User: What is the target, and where does the binder sit?

Target: MFKIIVLVSGSGTNMLQLIKNDIKIDCIIADRECKAKNIADEYKIDFILLNRDKEISKNLLKIFEKRKPDLIVLAGFLSILDGEILEKYKNKIINIHPSLLPKYGGKGMYGLKVHQAVFKNGDKESGCTVHYVTSDVDAGEIIAQDKVDISMAKSPKEIQKIVLEREWKLLPRVVKELIKKSINN

Starting binder: QTMAELEEDLEDEFYYYAFFYEKENKASGEPLSSAELRARLIAAFYRDHRDQIDAVLATGSTDLVDFMLQ

A model of the two together, with the target as the first chain:
Amino acid sequence: MFKIIVLVSGSGTNMLQLIKNDIKIDCIIADRECKAKNIADEYKIDFILLNRDKEISKNLLKIFEKRKPDLIVLAGFLSILDGEILEKYKNKIINIHPSLLPKYGGKGMYGLKVHQAVFKNGDKESGCTVHYVTSDVDAGEIIAQDKVDISMAKSPKEIQKIVLEREWKLLPRVVKELIKKSINN
Amino acid sequence: QTMAELEEDLEDEFYYYAFFYEKENKASGEPLSSAELRARLIAAFYRDHRDQIDAVLATGSTDLVDFMLQ
């Protein structure tokens, strides 16, 4: 069975879309108290709470060595992974980022701040990117992108809502493709 | 935006600020000790977010300070 662990820091709406697209999640790991716990409880999925500290990547690695996931999905997970976990799980960790990477990635570019930058610059297009996680924050190999017209958006929050709806479609599609590839290998 | 939401945003922002600051320190020719780096980091973060941090501290919450000191 293909084992997926999802990492979250917030509401877990992308994770919910994975569940609603019939993607089985082995467990959910959060780096703080968050609303994703409610989704885990509703769907009876194991939930593990870790502290956001400098040991988080080592603690995640310990969990992965027990559970042996085939794929790790960062879906609104704000802690930055570093160290041995990136080498051991190379090409097994993916992230969804709410911009058309390489634009609006890296230092300071998380959550609403991404959409604030897009809005300030007056971009007429935005989107989301699913990519592999490496030591270069938001700079790993891109798996897929989805572009969306935002010329009508009147605020960063409107951009965020438009992009989030595209994330909800893109992430399940990519995860399903990765599952199919593993079966064919 | 509630004070709890602001405090959470500041924790997130401090985490990212610290991560890149520490990465730059490790890459330097003479990296600072963890204690010296942390002190300078907290001072710089407070300077950059003074009004927001002051608002959180006025509630009596220590969560942000505890997070920054760990």
């Amino acid at each position: 069975m293909f084992k997926i662990i999802v990492l979250v820091s917030g509401s877990g709406t992308n994770m919910l879309q994975l569940i609603k697209n019939d993607i089985k999640i082995d467990c959910i790991i959060a780096d703080r108290e968050c609303k994703a716990k409610n989704i885990a409880d509703e769907y009876k999925i194991d939930f593990i709470l870790l502290n956001r500290d400098k040991e988080i990547s080592k603690n995640l690695l310990k969990i992965f060595e027990k559970r042996k996931p085939d794929l790790i999905v960062l879906a609104g997970f704000l802690s930055i992974l570093d160290g041995e976990i990136l080498e051991k799980y190379k090409n097994k960790i993916i992230n969804i980022h709410p911009s058309l990477l390489p634009k609006y990635g890296g230092k300071g570019m998380y959550g609403l701040k991404v959409h604030q930058a897009v809005f300030k610059n007056g971009d007429k297009e935005s989107g989301c990117t699913v990519h592999y996680v490496t030591s270069d924050v938001d700079a790993g190999e891109i798996i897929a992108q989805d572009k969306v017209d935002i010329s009508m958006a009147k605020s960063p929050k409107e951009i965020q809502k438009i992009v989030l709806e595209r994330e909800w479609k893109l992430l399940p599609r990519v995860v399903k493709e990765l599952i199919k590839k593993s079966i064919n290998n | 935006q509630t004070m709890a939401e602001l405090e959470e945003d500041l924790e997130d922002e401090f985490y990212y600020y610290a991560f890149f600051y520490e990465k730059e320190n490790k890459a330097s020719g003479e990296p600072l000790s963890s204690a010296e780096l942390r002190a300078r980091l907290i001072a710089a973060f407070y300077r950059d977010h003074r009004d927001q941090i002051d608002a959180v501290l006025a509630t009596g919450s220590t969560d942000l300070v505890d997070f920054m000191l760990q």

Model: The target is phosphoribosylglycinamide formyltransferase from Fusobacterium. The site is mostly loops, mixing basic residues (R32, R52, K107, K113) with hydrophobic and aromatic ones (L78, I80, Y110, V137). The 70-residue minibinder meets it mainly through helix 1. All structures and binding effects here are computed, not measured.

User: Binder F67, in helix 3, rests against target R52. Is F67->Y an upgrade?

Model: No, more of a predicted sidegrade, so the start remains the working design. The variant cannot be placed reliably, leaving the added hydroxyl's role unclear.

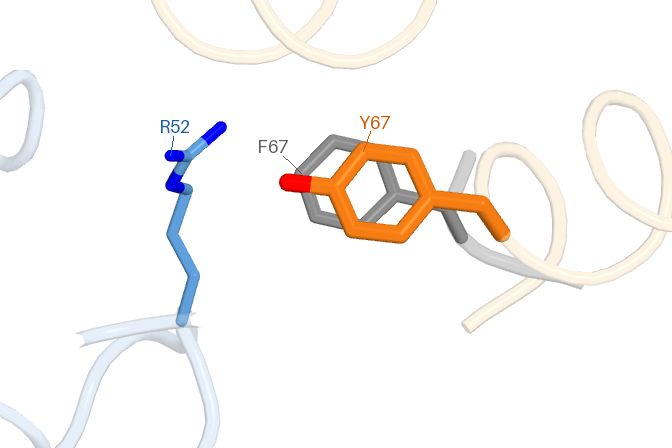
F67->Y beside target R52, with the old side chain gray, the new one orange and target residues blue. Only one of the repeated predictions is pictured each time, with dashes for its possible hydrogen bonds; the text counts only contacts that most of the models share.

User: Binder E8 salt-bridges target R32, D9 grazes target Y110, and Y16 contacts target L78, I80 and Y110. Does E8->Q + D9->E + Y16->H tighten or loosen the modelled complex?

Model: It tightens it, and this becomes the working design. Q8 meets target R32 without the bridge, while E9 remains peripheral. H16 keeps tyrosine's hydrogen bond to the target's L78 backbone and its packing against I80 and Y110. Binder K23 gains a hydrogen bond to the target's S135 backbone. No single edit can take the credit.

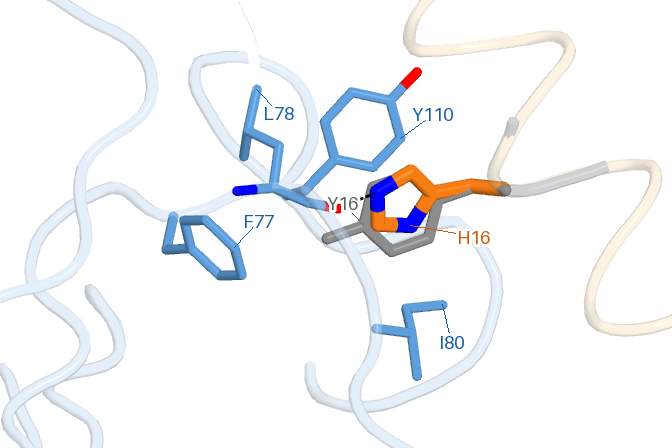
Y16->H among target F77, L78, I80 and Y110.

User: Binder E11 brushes target R52, E13 bonds with target Y110 and K113, and F20 lies against target G106, K107 and V137. How does E11->D + E13->Q + F20->Y affect recognition?

Model: Predicted recognition suffers greatly, and no dependable binding geometry emerges. Losing the charge facing target K113 or adding a hydroxyl at binder position 20 could each contribute.

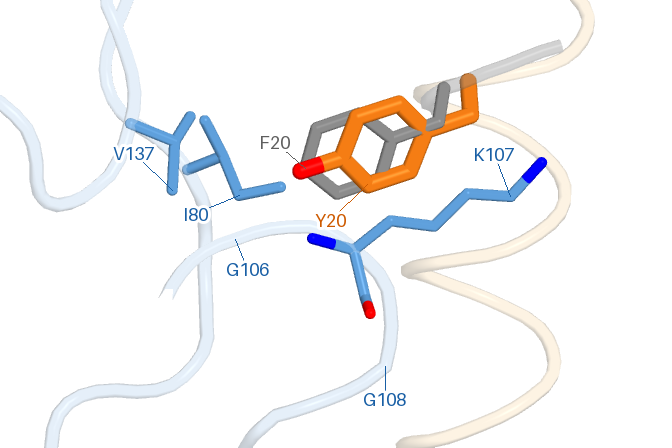
F20->Y near target G106, K107 and V137.

User: Binder F19 leans on target I80, with F20 alongside on target G106, K107 and V137. Describe the change in predicted affinity from F19->V + F20->Y.

Model: Predicted affinity falls sharply, and the new contacts are uncertain. Valine may be too short to cover target I80, though F20->Y could also be responsible.

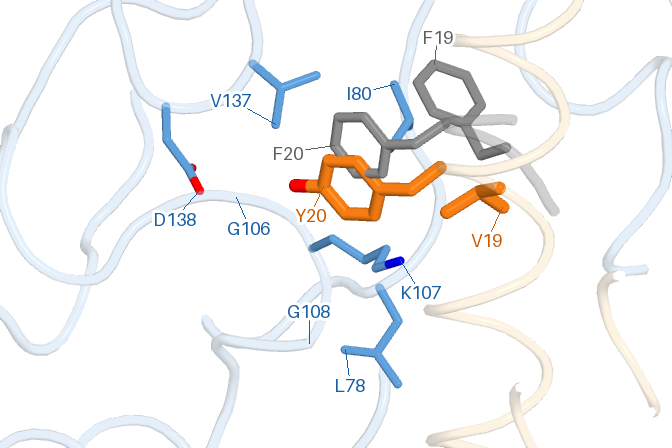
F19->V + F20->Y near target I80, K107 and V137.

User: Is F19->W, at that same contact with target I80, an upgrade?

Model: Yes, a predicted upgrade, and it is carried forward. W19 reaches both I80 and V137 on the target, and binder F20 now also meets I80. The larger ring probably covers this hydrophobic patch more fully.

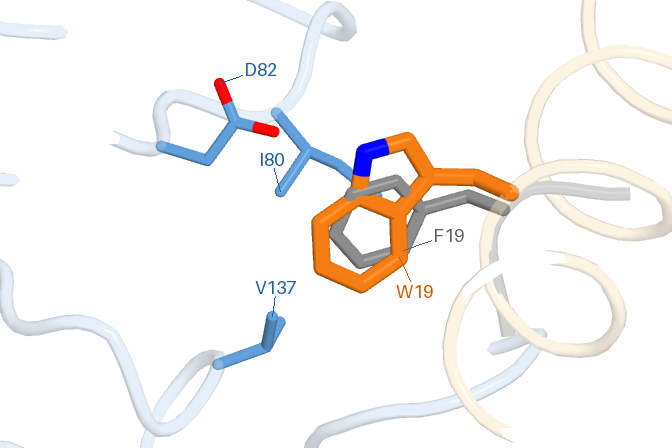
F19->W beside target I80, D82 and V137.

User: Binder Q8 rests on target R32, and Y21 skims target K107. Does Q8->E + Y21->A tighten or loosen the modelled complex?

Model: It tightens it, and both edits stay. E8 lies against target R32, A21 has no lasting target contact, and binder E11 gains a salt bridge to target R52. Extra negative charge near the arginines may help, but its effect cannot be separated from removing the tyrosine.

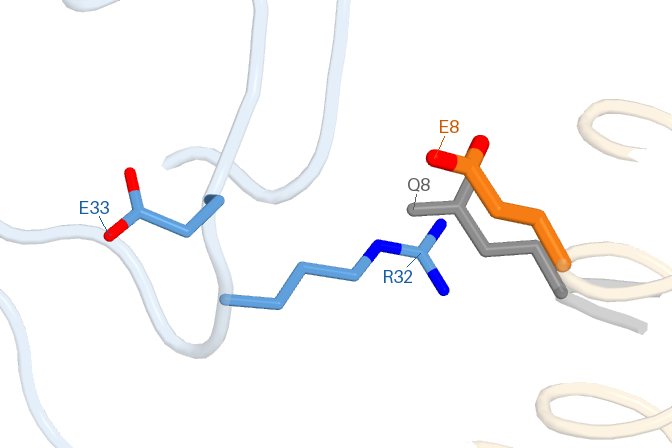
Q8->E beside target R32 and E33.

User: The binder's terminal Q70 hydrogen-bonds to the target's R52 backbone and touches its D53. Help me understand how Q70->Y affects recognition.

Model: Predicted recognition suffers, so Q70 stays. Y70 only grazes target K54, and binder E11 loses its bridge to target R52. The ring apparently cannot replace glutamine's contacts.

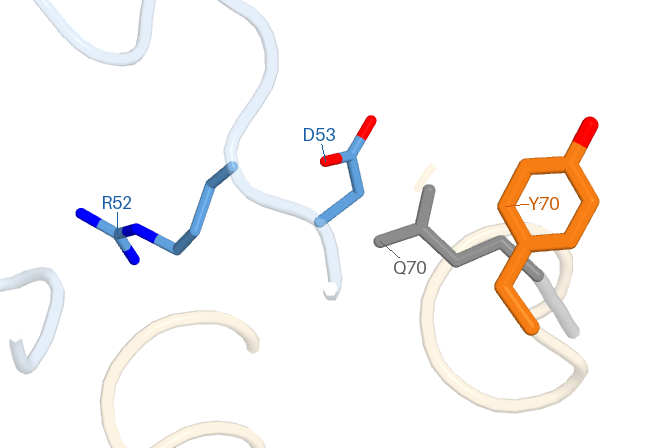
Q70->Y near target R52 and D53.

User: Binder E13 pairs with target K113, H16 contacts target L78, I80 and Y110, and F20 covers target I80, K107 and V137. What happens to predicted affinity with E13->Q + H16->F + F20->S?

Model: It falls steeply. Q13 loses the salt bridge, F16 packs but cannot hydrogen-bond to target L78, and S20 hardly reaches target K107. Any of these losses may matter, and new bonds from binder E9 to target Y110 and K113 do not compensate.

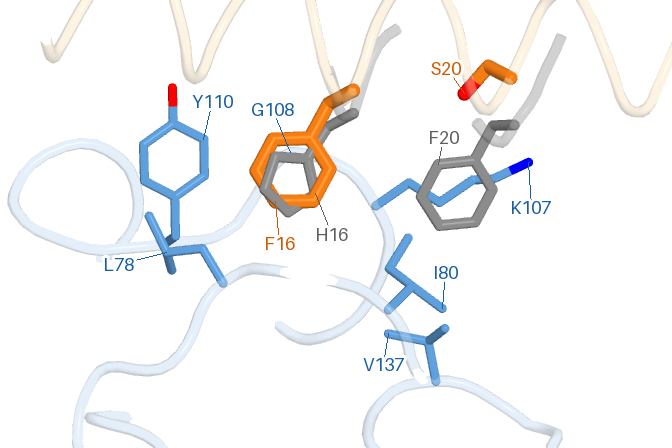
H16->F + F20->S among target L78, I80, K107, Y110 and V137.

User: Binder E8 touches target R32, while Y17 and helix 2's D48 have no consistent target contact. Is E8->D + Y17->I + D48->K an upgrade?

Model: Yes, the predictions favor it, and it becomes the working design. D8 still meets target R32, I17 and K48 remain off the interface, and binder Q70 loses its hydrogen bond to target R52. These contacts do not explain the gain.

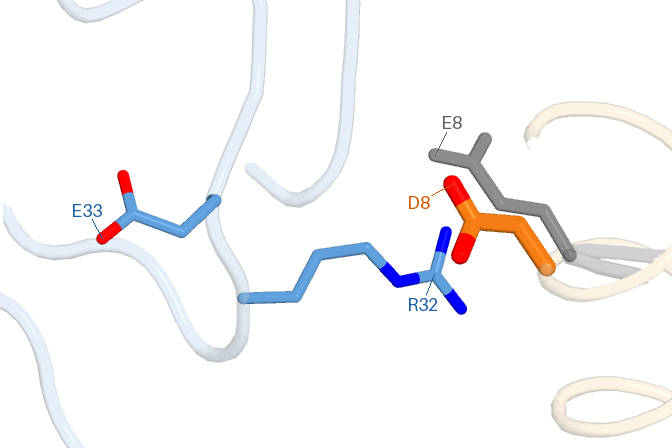
E8->D beside target R32 and E33.

User: Binder D8 sits against target R32, while D12 salt-bridges target R32 and R52 and touches L78. Does D8->T + D12->Y tighten or loosen the modelled complex?

Model: It loosens it considerably. T8 keeps its contact, and Y12 retains the same neighbors while hydrogen-bonding to target D31. However, position 12's salt bridges vanish, as does one between binder E11 and target R32. Lost charge pairing is the likely cost.

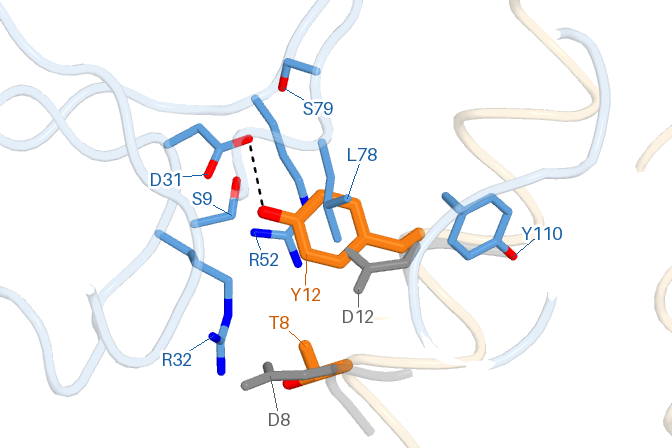
D8->T + D12->Y near target D31, R32, R52 and L78.

User: Binder F20 spans target I80, K107 and V137. What does F20->V do to recognition?

Model: Predicted recognition suffers badly. V20 reaches only target K107. This lone edit suggests that being hydrophobic is insufficient here without the ring's reach.

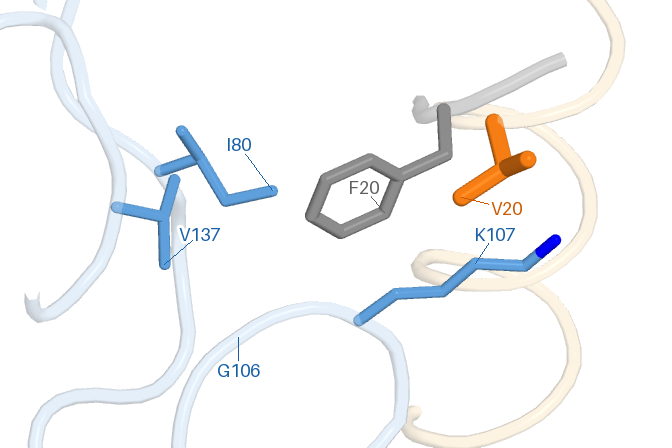
F20->V among target I80, G106, K107 and V137.

User: Binder D8 and E13 rest against target R32 and K113, respectively. Describe the change in predicted affinity from D8->A + E13->M.

Model: It drops a long way, with no trustworthy arrangement of the complex. Removing acids beside basic target residues plausibly weakens the attraction.

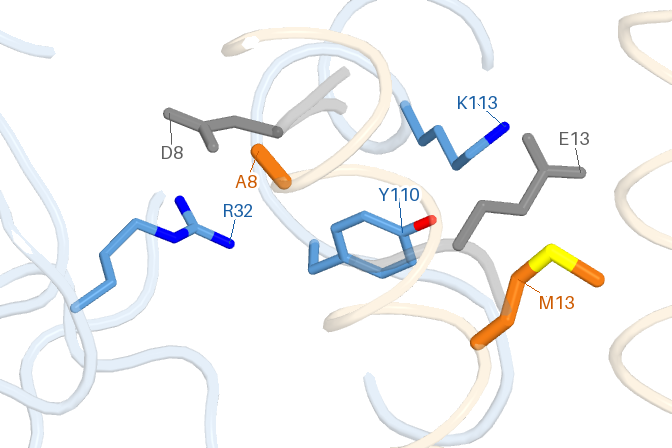
D8->A + E13->M laid onto the working design's pose, near target R32, Y110 and K113.

User: Binder D12 pairs with target R32 and R52, and H16 engages target L78, I80 and Y110. Is D12->Y + H16->D an upgrade?

Model: No, a large predicted downgrade. Y12 trades salt bridges for hydrogen bonds to target R52 and the S9 backbone. D16 keeps target Y110 and bonds to the G108 backbone, but leaves L78 and I80. The new bonds seem poor substitutes, even with binder F20 now touching target G106.

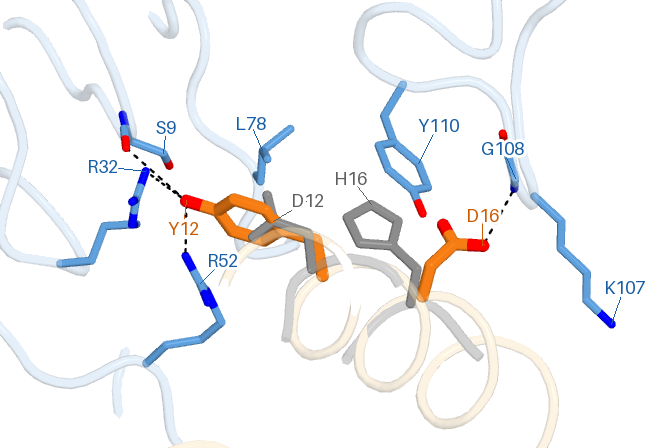
D12->Y + H16->D among target S9, R32, R52, L78, G108 and Y110.

User: Binder E13 lies against target K113. Does E13->Q alone tighten or loosen the modelled complex?

Model: It loosens it greatly, and the binder's placement becomes uncertain. Glutamine is similar in size but neutral, so charge probably matters here, even though the working design's E13 shows no salt bridge.

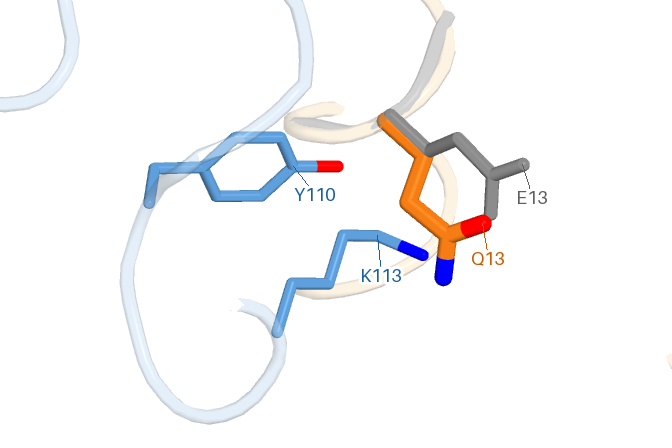
E13->Q laid onto the working design's pose, beside target Y110 and K113.

User: Binder D8 touches target R32, D12 bridges target R32 and R52, and W19 covers target I80 and V137. How does D8->N + D12->Y + W19->N affect recognition?

Model: Predicted recognition suffers severely, and the new contacts cannot be read reliably. The likely cause is some mix of lost negative charge and lost hydrophobic cover.

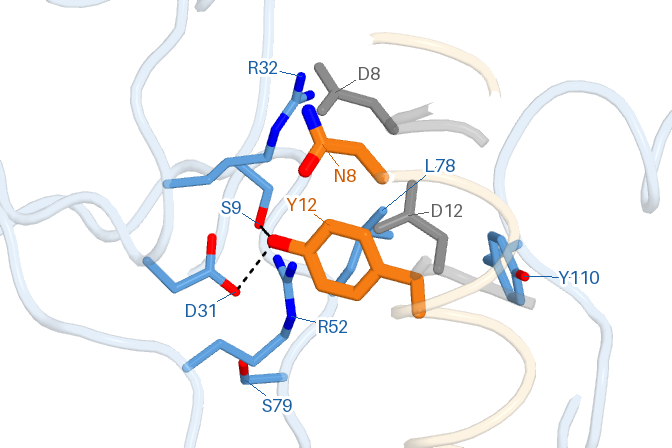
D8->N + D12->Y near target R32, R52 and L78.

User: Which design is best overall, and what does this target want?

Model: The working design carrying E8->D + D9->E + Y16->H + Y17->I + F19->W + Y21->A + D48->K is predicted to be far better than the start.

Its sequence: QTMAELEDELEDEFYHIAWFAEKENKASGEPLSSAELRARLIAAFYRKHRDQIDAVLATGSTDLVDFMLQ

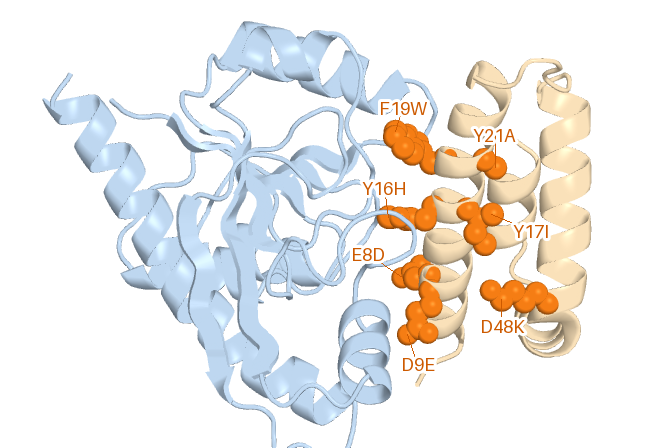
The final complex, with the target pale blue, the binder pale orange and side chains that differ from the start as orange spheres.

The predictions favor a helix combining acids with aromatic rings. Binder E11 and D12 pair with target R32 and R52, D8 adjoins target R32, E13 faces target K113, and E24 pairs with target K107.

Binder Y15 and H16 pack while hydrogen-bonding to the target backbone at I80 and L78, respectively, although Y15, like E24, is never varied. Binder W19 and F20 cover target I80 and V137, and F67 rests on target R52.

Single edits give the clearest support for tryptophan at binder position 19, phenylalanine at 20 and an acid at 13. The predictions disfavor neutralizing 13, shrinking 20 and placing tyrosine at 70. Tyrosine at 12 or 20 also looks worth avoiding, though each appears only alongside other edits.